# Nanobody variants against a bacterial large polyvalent protein-associated domain

The nanobody covers a helical surface of its target, a bacterial large polyvalent protein-associated domain-containing protein. On this surface, glutamates and lysines border a hydrophobic strip of methionine, alanine, valine and leucine.

Target sequence: MYDLKWILDHDDKYRYQLLDRMRMDCAYYLGNGQIYENHLWADNEKEQIEYMKAIWNSFPAESKPEWLTYEQILECEEKMMALKVLKEAQV

Starting nanobody: QLQLVESGGGLVQAGGSLRLSCTASGSSSLFGWFRQGPGKEREFVAVIGYRSKHTYYVDSVKGRFTISRDNAKNTLYLQMNSLKSEDTAVYYCAAKTSWFEDSWYWGKGTRVTVSS

The two are predicted to dock like this:
Amino acid sequence: MYDLKWILDHDDKYRYQLLDRMRMDCAYYLGNGQIYENHLWADNEKEQIEYMKAIWNSFPAESKPEWLTYEQILECEEKMMALKVLKEAQV
Amino acid sequence: QLQLVESGGGLVQAGGSLRLSCTASGSSSLFGWFRQGPGKEREFVAVIGYRSKHTYYVDSVKGRFTISRDNAKNTLYLQMNSLKSEDTAVYYCAAKTSWFEDSWYWGKGTRVTVSS
Repeated sequence: MYDLKWILDHDDKYRYQLLDRMRMDCAYYLGNGQIYENHLWADNEKEQIEYMKAIWNSFPAESKPEWLTYEQILECEEKMMALKVLKEAQV
Repeated sequence: QLQLVESGGGLVQAGGSLRLSCTASGSSSLFGWFRQGPGKEREFVAVIGYRSKHTYYVDSVKGRFTISRDNAKNTLYLQMNSLKSEDTAVYYCAAKTSWFEDSWYWGKGTRVTVSS
């Protein structure tokens, strides 16, 4: 079962790899203009961002990934929300 | 409780310009403008990301309207140029804090009337 508690009980290596996978899934979601939530690891935008924030926060300050800042997660959230608003307005 | 107060609405001739303002009581993730014309449902106009500063517009206003934000004044703007009668509506400032919230926060609206 893949919930937040299950994710956070894994070791650092698993949590780094999952966070990177989720980052790439978000980049795909944004980059192709195709807002397909089932291509996200969490299968929806809300949980995707919630889990990324929780995983990132689970690392101590000196162990935060060099390839992803919290600000970048927040910018990603904003872009995903904005793009979905635009897509829904065009239907 | 985020509060949004619009201003700058009024009567303007077709082809004219108008600038709307919205003062927010706090920060959010997205700020935007929606509008509701006579007998119509509220529709999206433009949105801007607080951090990303990325903007999106409905096609009918692209090239004519510009959304922007002054962070020092905590104020959202909508510059409306080349106005058409079809732009006549009540314009609402809106904000969305996160995915955890299902709905937007709304201002009370400011009326824009474009005459021929």

All structures and binding effects described here are computed, not measured. Numbering is sequential along each chain and follows no antibody scheme. Each round makes swaps in the parent sequence, the best design so far, which changes only where stated.

## Round 1: W99I

W99I improves predicted binding and enters the parent sequence. Like the tryptophan, Ile99 lies against target Glu45, Lys46, Glu77, Met80 and Met81, but it trades Lys84 for Ile49 and adds a backbone hydrogen bond to Glu77. Binder Asp102 gains a salt bridge to target Lys46. Isoleucine probably settles between the helices more easily than the bulky indole.

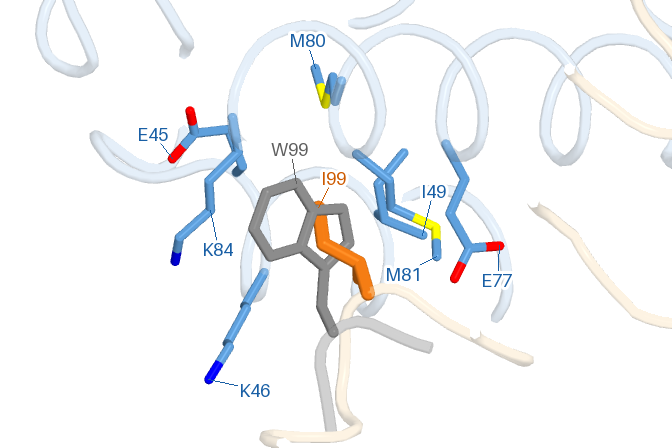
W99I (old side chain gray, new orange) among target Lys46, Ile49, Glu77 and Met81 (blue). Dashes in these pictures mark polar contacts in a single prediction; the text goes by what most predictions agree on, which may be fewer bonds.

## Round 2: L30F, V47L, Y56N

These swaps are predicted to make the binder far inferior to the parent sequence, with no reliable placement on the target. In the parent, binder Leu30 and Tyr56 meet target Ala82, while Val47 grazes it. Larger residues at 30 and 47 may crowd this patch, and asparagine offers it little nonpolar surface.

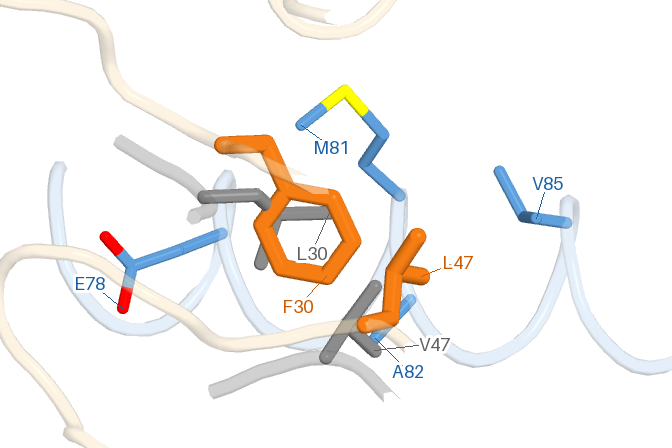
L30F and V47L beside target Met81, Ala82 and Val85.

## Round 3: S29R, K53G, H54T

What these swaps produce is essentially unaltered predicted binding. Where Ser29 touched target Met81, Arg29 forms salt bridges with Glu77 and Glu78. Binder Thr54 leans on target Lys79, and position 53 remains unengaged. Binder Ile99 loses target Glu45 and Lys46, perhaps offsetting the new charge pairs.

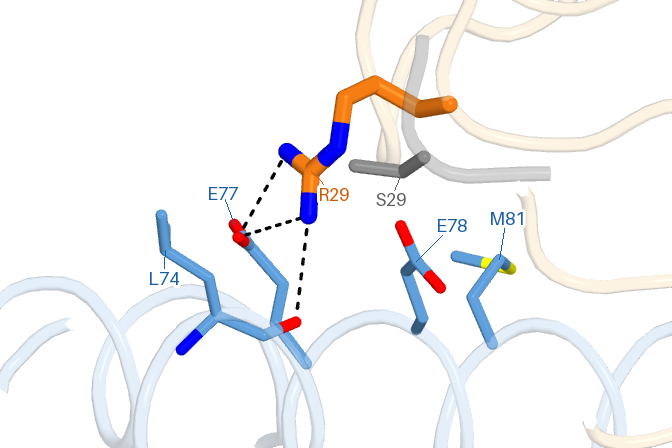
S29R beside target Leu74, Glu77, Glu78 and Met81.

## Round 4: I99K

I99K weakens predicted binding. Lysine gives up the isoleucine's packing and backbone hydrogen bond, only brushing target Met81. Despite the nearby glutamates, burying a charge between these helices is probably costly.

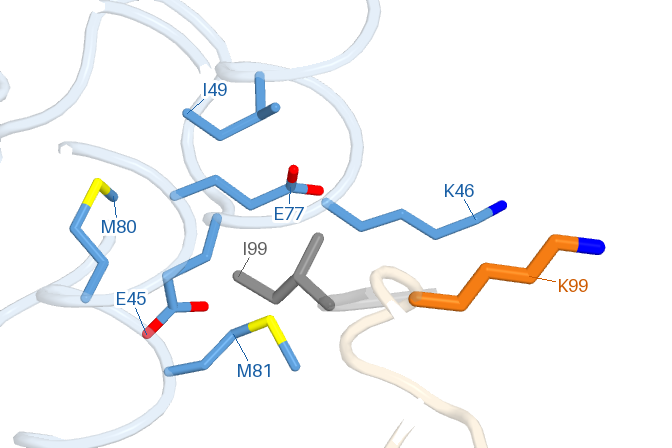
I99K among target Ile49, Glu77, Met80 and Met81.

## Round 5: Y56W

Y56W is expected to leave the binder on par with the parent sequence. Tyrosine rested on target Ala82, and tryptophan also reaches Lys79 and Leu86, while binder Ser29 loses target Met81. The position apparently accommodates a larger ring without profiting from it.

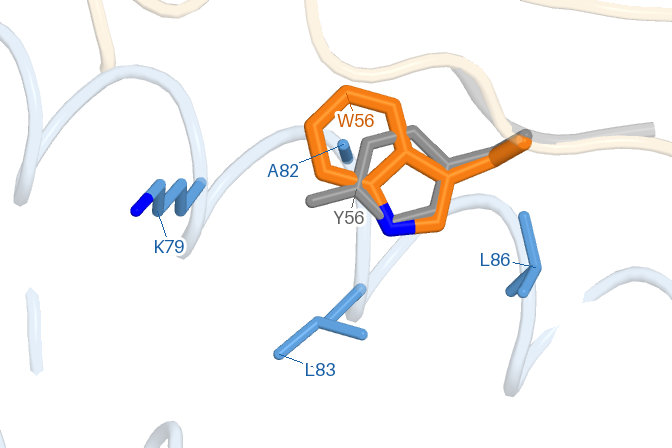
Y56W beside target Lys79, Ala82 and Leu86.

## Round 6: S98R

S98R produces weaker modelled binding. Serine sat lightly against target Glu77 and Met81, whereas arginine finds no lasting partner. Neighbouring binder Ile99 loses target Glu45 and Lys46, suggesting that the long side chain disturbs the loop.

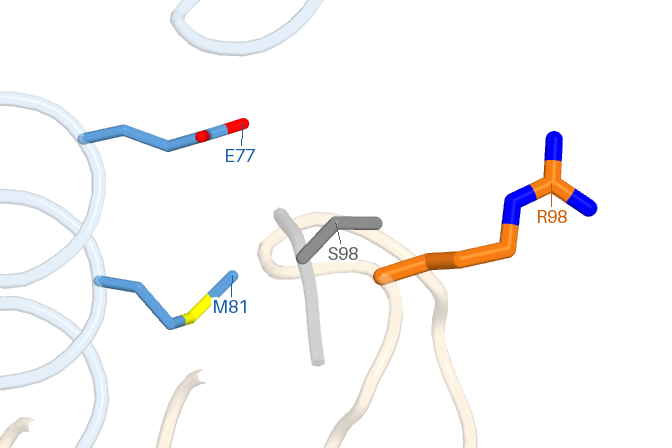
S98R beside target Glu77 and Met81.

## Round 7: S29V, G49L, R51K

Together these swaps greatly weaken predicted binding, and no dependable complex emerges. In the parent, binder Arg51 bridges target Glu71 and Glu78, with binder Gly49 close to the latter and Ser29 against target Met81. Lysine may not span both carboxylates, and leucine may lack room, but neither effect is isolated.

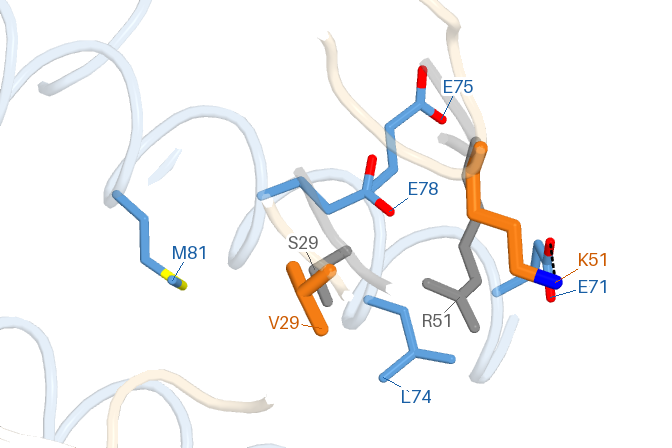
R51K and S29V with target Glu71, Glu78 and Met81.

## Round 8: S29A, Y50V, F100R

This variant is computed to roughly match the parent sequence. Binder Ala29 still touches target Met81, and Val50 keeps the hydrogen bond to target Glu78, which uses the binder's backbone. Binder Arg100 merely skims target Lys46, where phenylalanine covered Lys46, Ile49 and Glu50, so that ring appears dispensable in this combination.

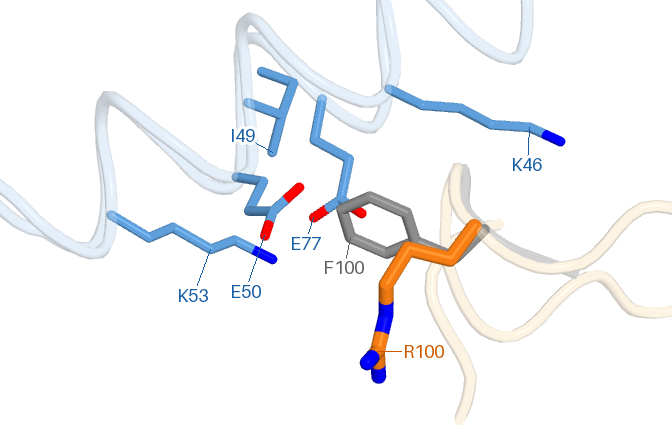
F100R beside target Lys46, Ile49 and Glu50.

## Round 9: L30Q, S52N, F100Y

The predicted result is much weaker binding, with the binder's position unresolved. Glutamine brings a polar group to where Leu30 met target Met81 and Ala82, and asparagine may disrupt binder Ser52's hydrogen bonding to target Glu78. Tyrosine adds a hydroxyl to the ring that lay on target Ile49. Any of these could contribute.

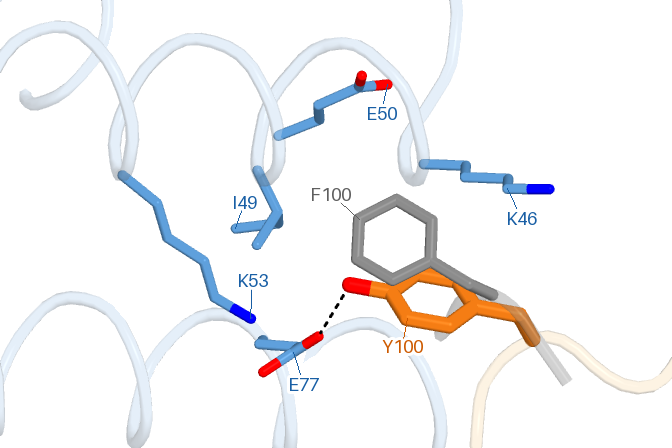
F100Y beside target Lys46, Ile49 and Glu50.

## Round 10: R51N, S98G, I99M

These swaps weaken computed binding. Binder Asn51 touches target Glu78 but lacks both of arginine's salt bridges. Binder Met99 retains only target Glu77 and Met81, without the backbone hydrogen bond, and Gly98 stays marginal. Lost charge pairing and looser packing plausibly both matter.

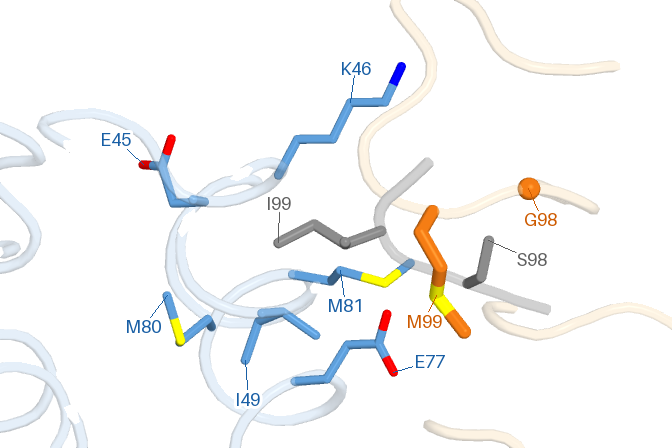
I99M and S98G with target Ile49, Glu77 and Met81.

## Round 11: L30G, R51M, F100H

This combination is predicted to fall far below the parent sequence, and its bound arrangement is uncertain. It removes the leucine against target Met81 and Ala82, the charge paired with Glu71 and Glu78, and the phenyl ring on Ile49. Their individual costs cannot be separated.

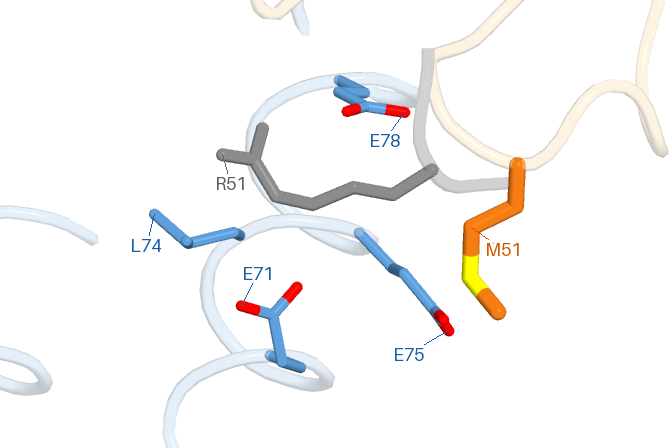
R51M, overlaid on the parent's pose, with target Glu71, Leu74 and Glu78.

## Round 12: I99F

What I99F yields is about the same predicted binding. Phenylalanine keeps the isoleucine's partners and the backbone hydrogen bond to target Glu77, although binder Phe100 loses target Lys46 and Ile49. The site seems to accept either hydrophobic shape.

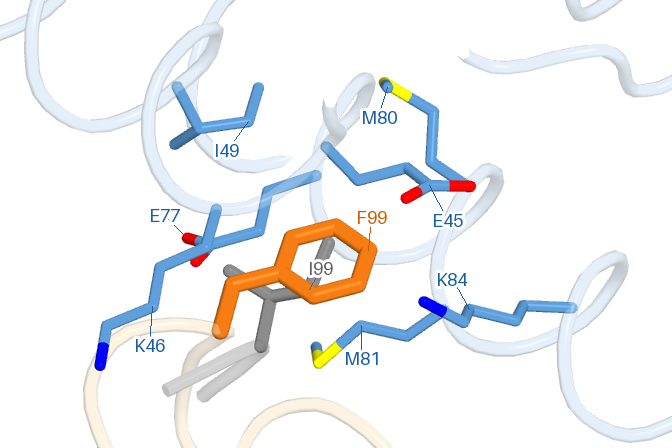
I99F among target Ile49, Glu77, Met80 and Met81.

## Round 13: W104I

W104I sharply weakens predicted binding, leaving no trustworthy docking geometry. Binder Trp104 rested only on target Val85, which hardly explains so large a loss. The indole may also support the nanobody's adjacent binding loop.

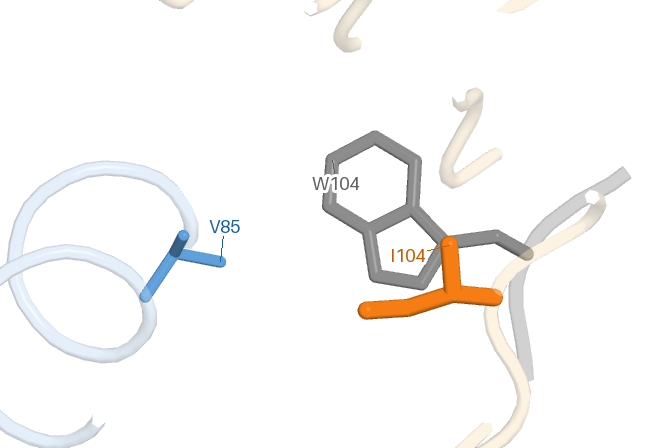
W104I beside target Val85.

## Round 14: R51K, S52R, H54Y

These swaps are expected to make the binder far inferior to the parent sequence. Binder Lys51 pairs with target Glu71 but no longer Glu78, and Arg52 loses serine's hydrogen bonds to that same glutamate. New hydrogen bonds to it from binder Tyr54 and Ser29 do not compensate, suggesting that the original geometry matters.

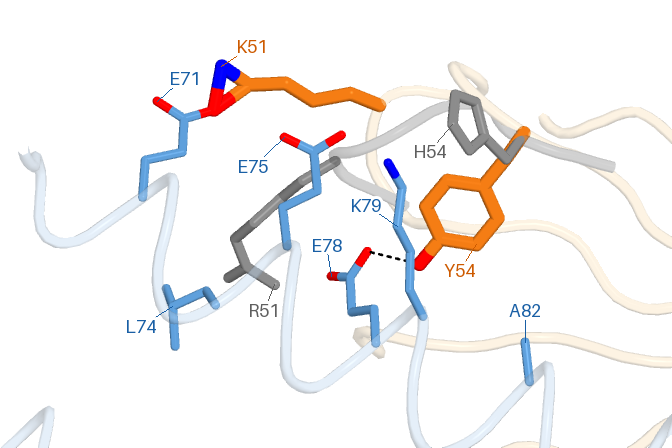
R51K and H54Y with target Glu71, Glu78 and Lys79.

## Round 15: S29N, Y56M, K96L

These swaps produce tighter predicted binding, and all enter the parent sequence. Binder Asn29 keeps target Met81 while adding contact with Glu78 and a hydrogen bond to Glu77. Binder Met56 extends from target Ala82 to Leu83 and Leu86, and Leu96 meets target Met81 as lysine did. The gain could be polar, hydrophobic or both.

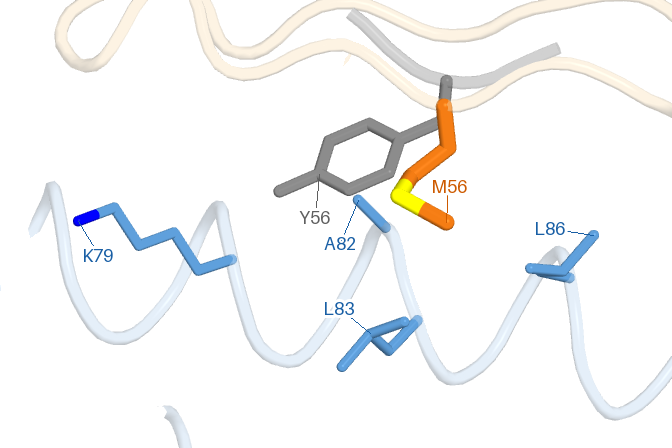
Y56M beside target Ala82, Leu83 and Leu86.

## Round 16: N29Y, S52T, W104F

This set greatly weakens modelled binding and gives no well-defined complex. Tyrosine replaces the amide bonded to target Glu77, threonine adds a methyl near Glu78, and phenylalanine shrinks the ring on Val85. Crowded polar contacts or reduced loop support could be responsible.

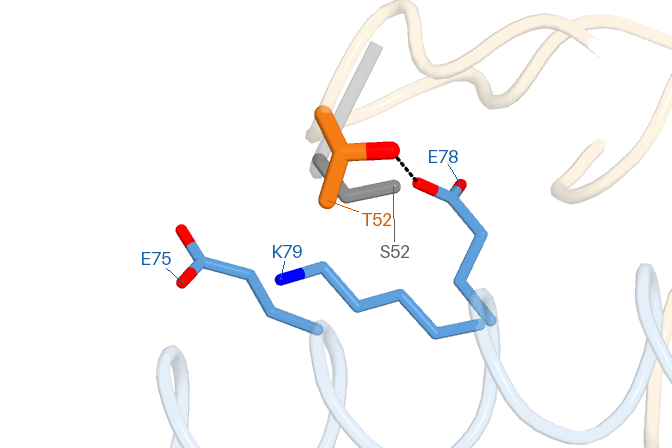
S52T beside target Glu75, Glu78 and Lys79.

## Round 17: H54V, M56Y, L96K

These swaps are predicted to make the binder superior to the parent sequence and are carried forward. Each position keeps its target partners: Lys79 for 54, Ala82, Leu83 and Leu86 for 56, and Met81 for 96. Binder Ser52 now also meets target Lys79, whose aliphatic stem may suit valine, but the contacts explain little. Because 56 and 96 revert, the advance over the round 1 design rests on S29N and H54V together.

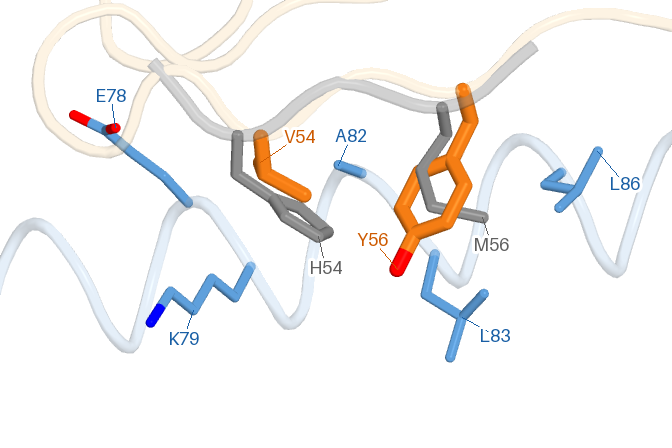
M56Y and H54V with target Lys79, Ala82, Leu83 and Leu86.

## Round 18: L30M, V54W, F100R

What this combination produces is much weaker predicted binding. Binder Met30 adds target Val85 to leucine's partners, but Trp54 loses valine's contact with target Lys79. Binder Arg100 exchanges aromatic packing for a salt bridge to target Glu50. Since F100R is tolerated in round 8, poor fit at 30 or 54 seems the likelier cause.

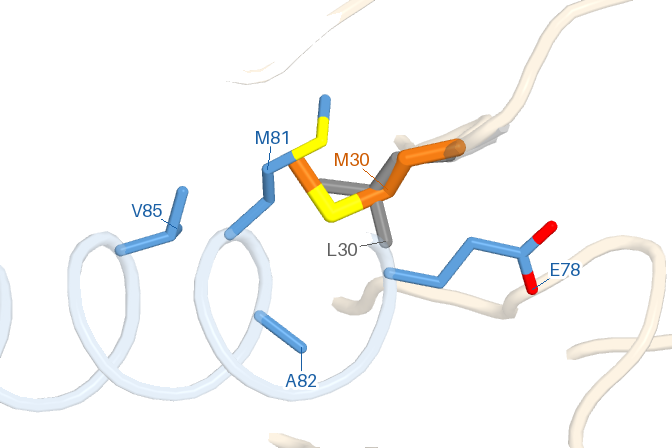
L30M beside target Met81, Ala82 and Val85.

## The design carrying S29N, H54V and W99I

The round 17 variant is the best of the series and is predicted to bind far better than the start, with a confidently modelled interface.

Final sequence: QLQLVESGGGLVQAGGSLRLSCTASGSSNLFGWFRQGPGKEREFVAVIGYRSKVTYYVDSVKGRFTISRDNAKNTLYLQMNSLKSEDTAVYYCAAKTSIFEDSWYWGKGTRVTVSS

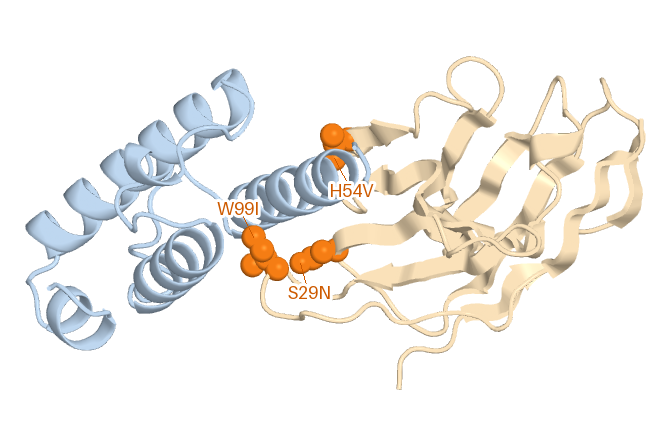
The final complex, with the target pale blue, the binder pale orange and side chains differing from the start as orange spheres.

Along the target's hydrophobic strip from Met81 to Ala89, the predictions favor nonpolar cover from binder Leu30, Phe44, Val47, Tyr56 and Trp104, with tryptophan also accepted at 56. Between the helices, they favor isoleucine or phenylalanine at binder position 99. At the charged edge, the preferred design sets binder Arg51 against target Glu71 and Glu78, Ser52 against target Glu78, Asn29 against target Glu77, and a compact Val54 against target Lys79.

Single swaps argue against lysine or tryptophan at 99, arginine at 98 and isoleucine at 104. Every variant that replaces binder Leu30, Arg51 or Ser52 is predicted to bind worse, though always alongside other swaps. Overall, the predictions favor preserving close packing and the network around target Glu78 over adding bulk or extra salt bridges.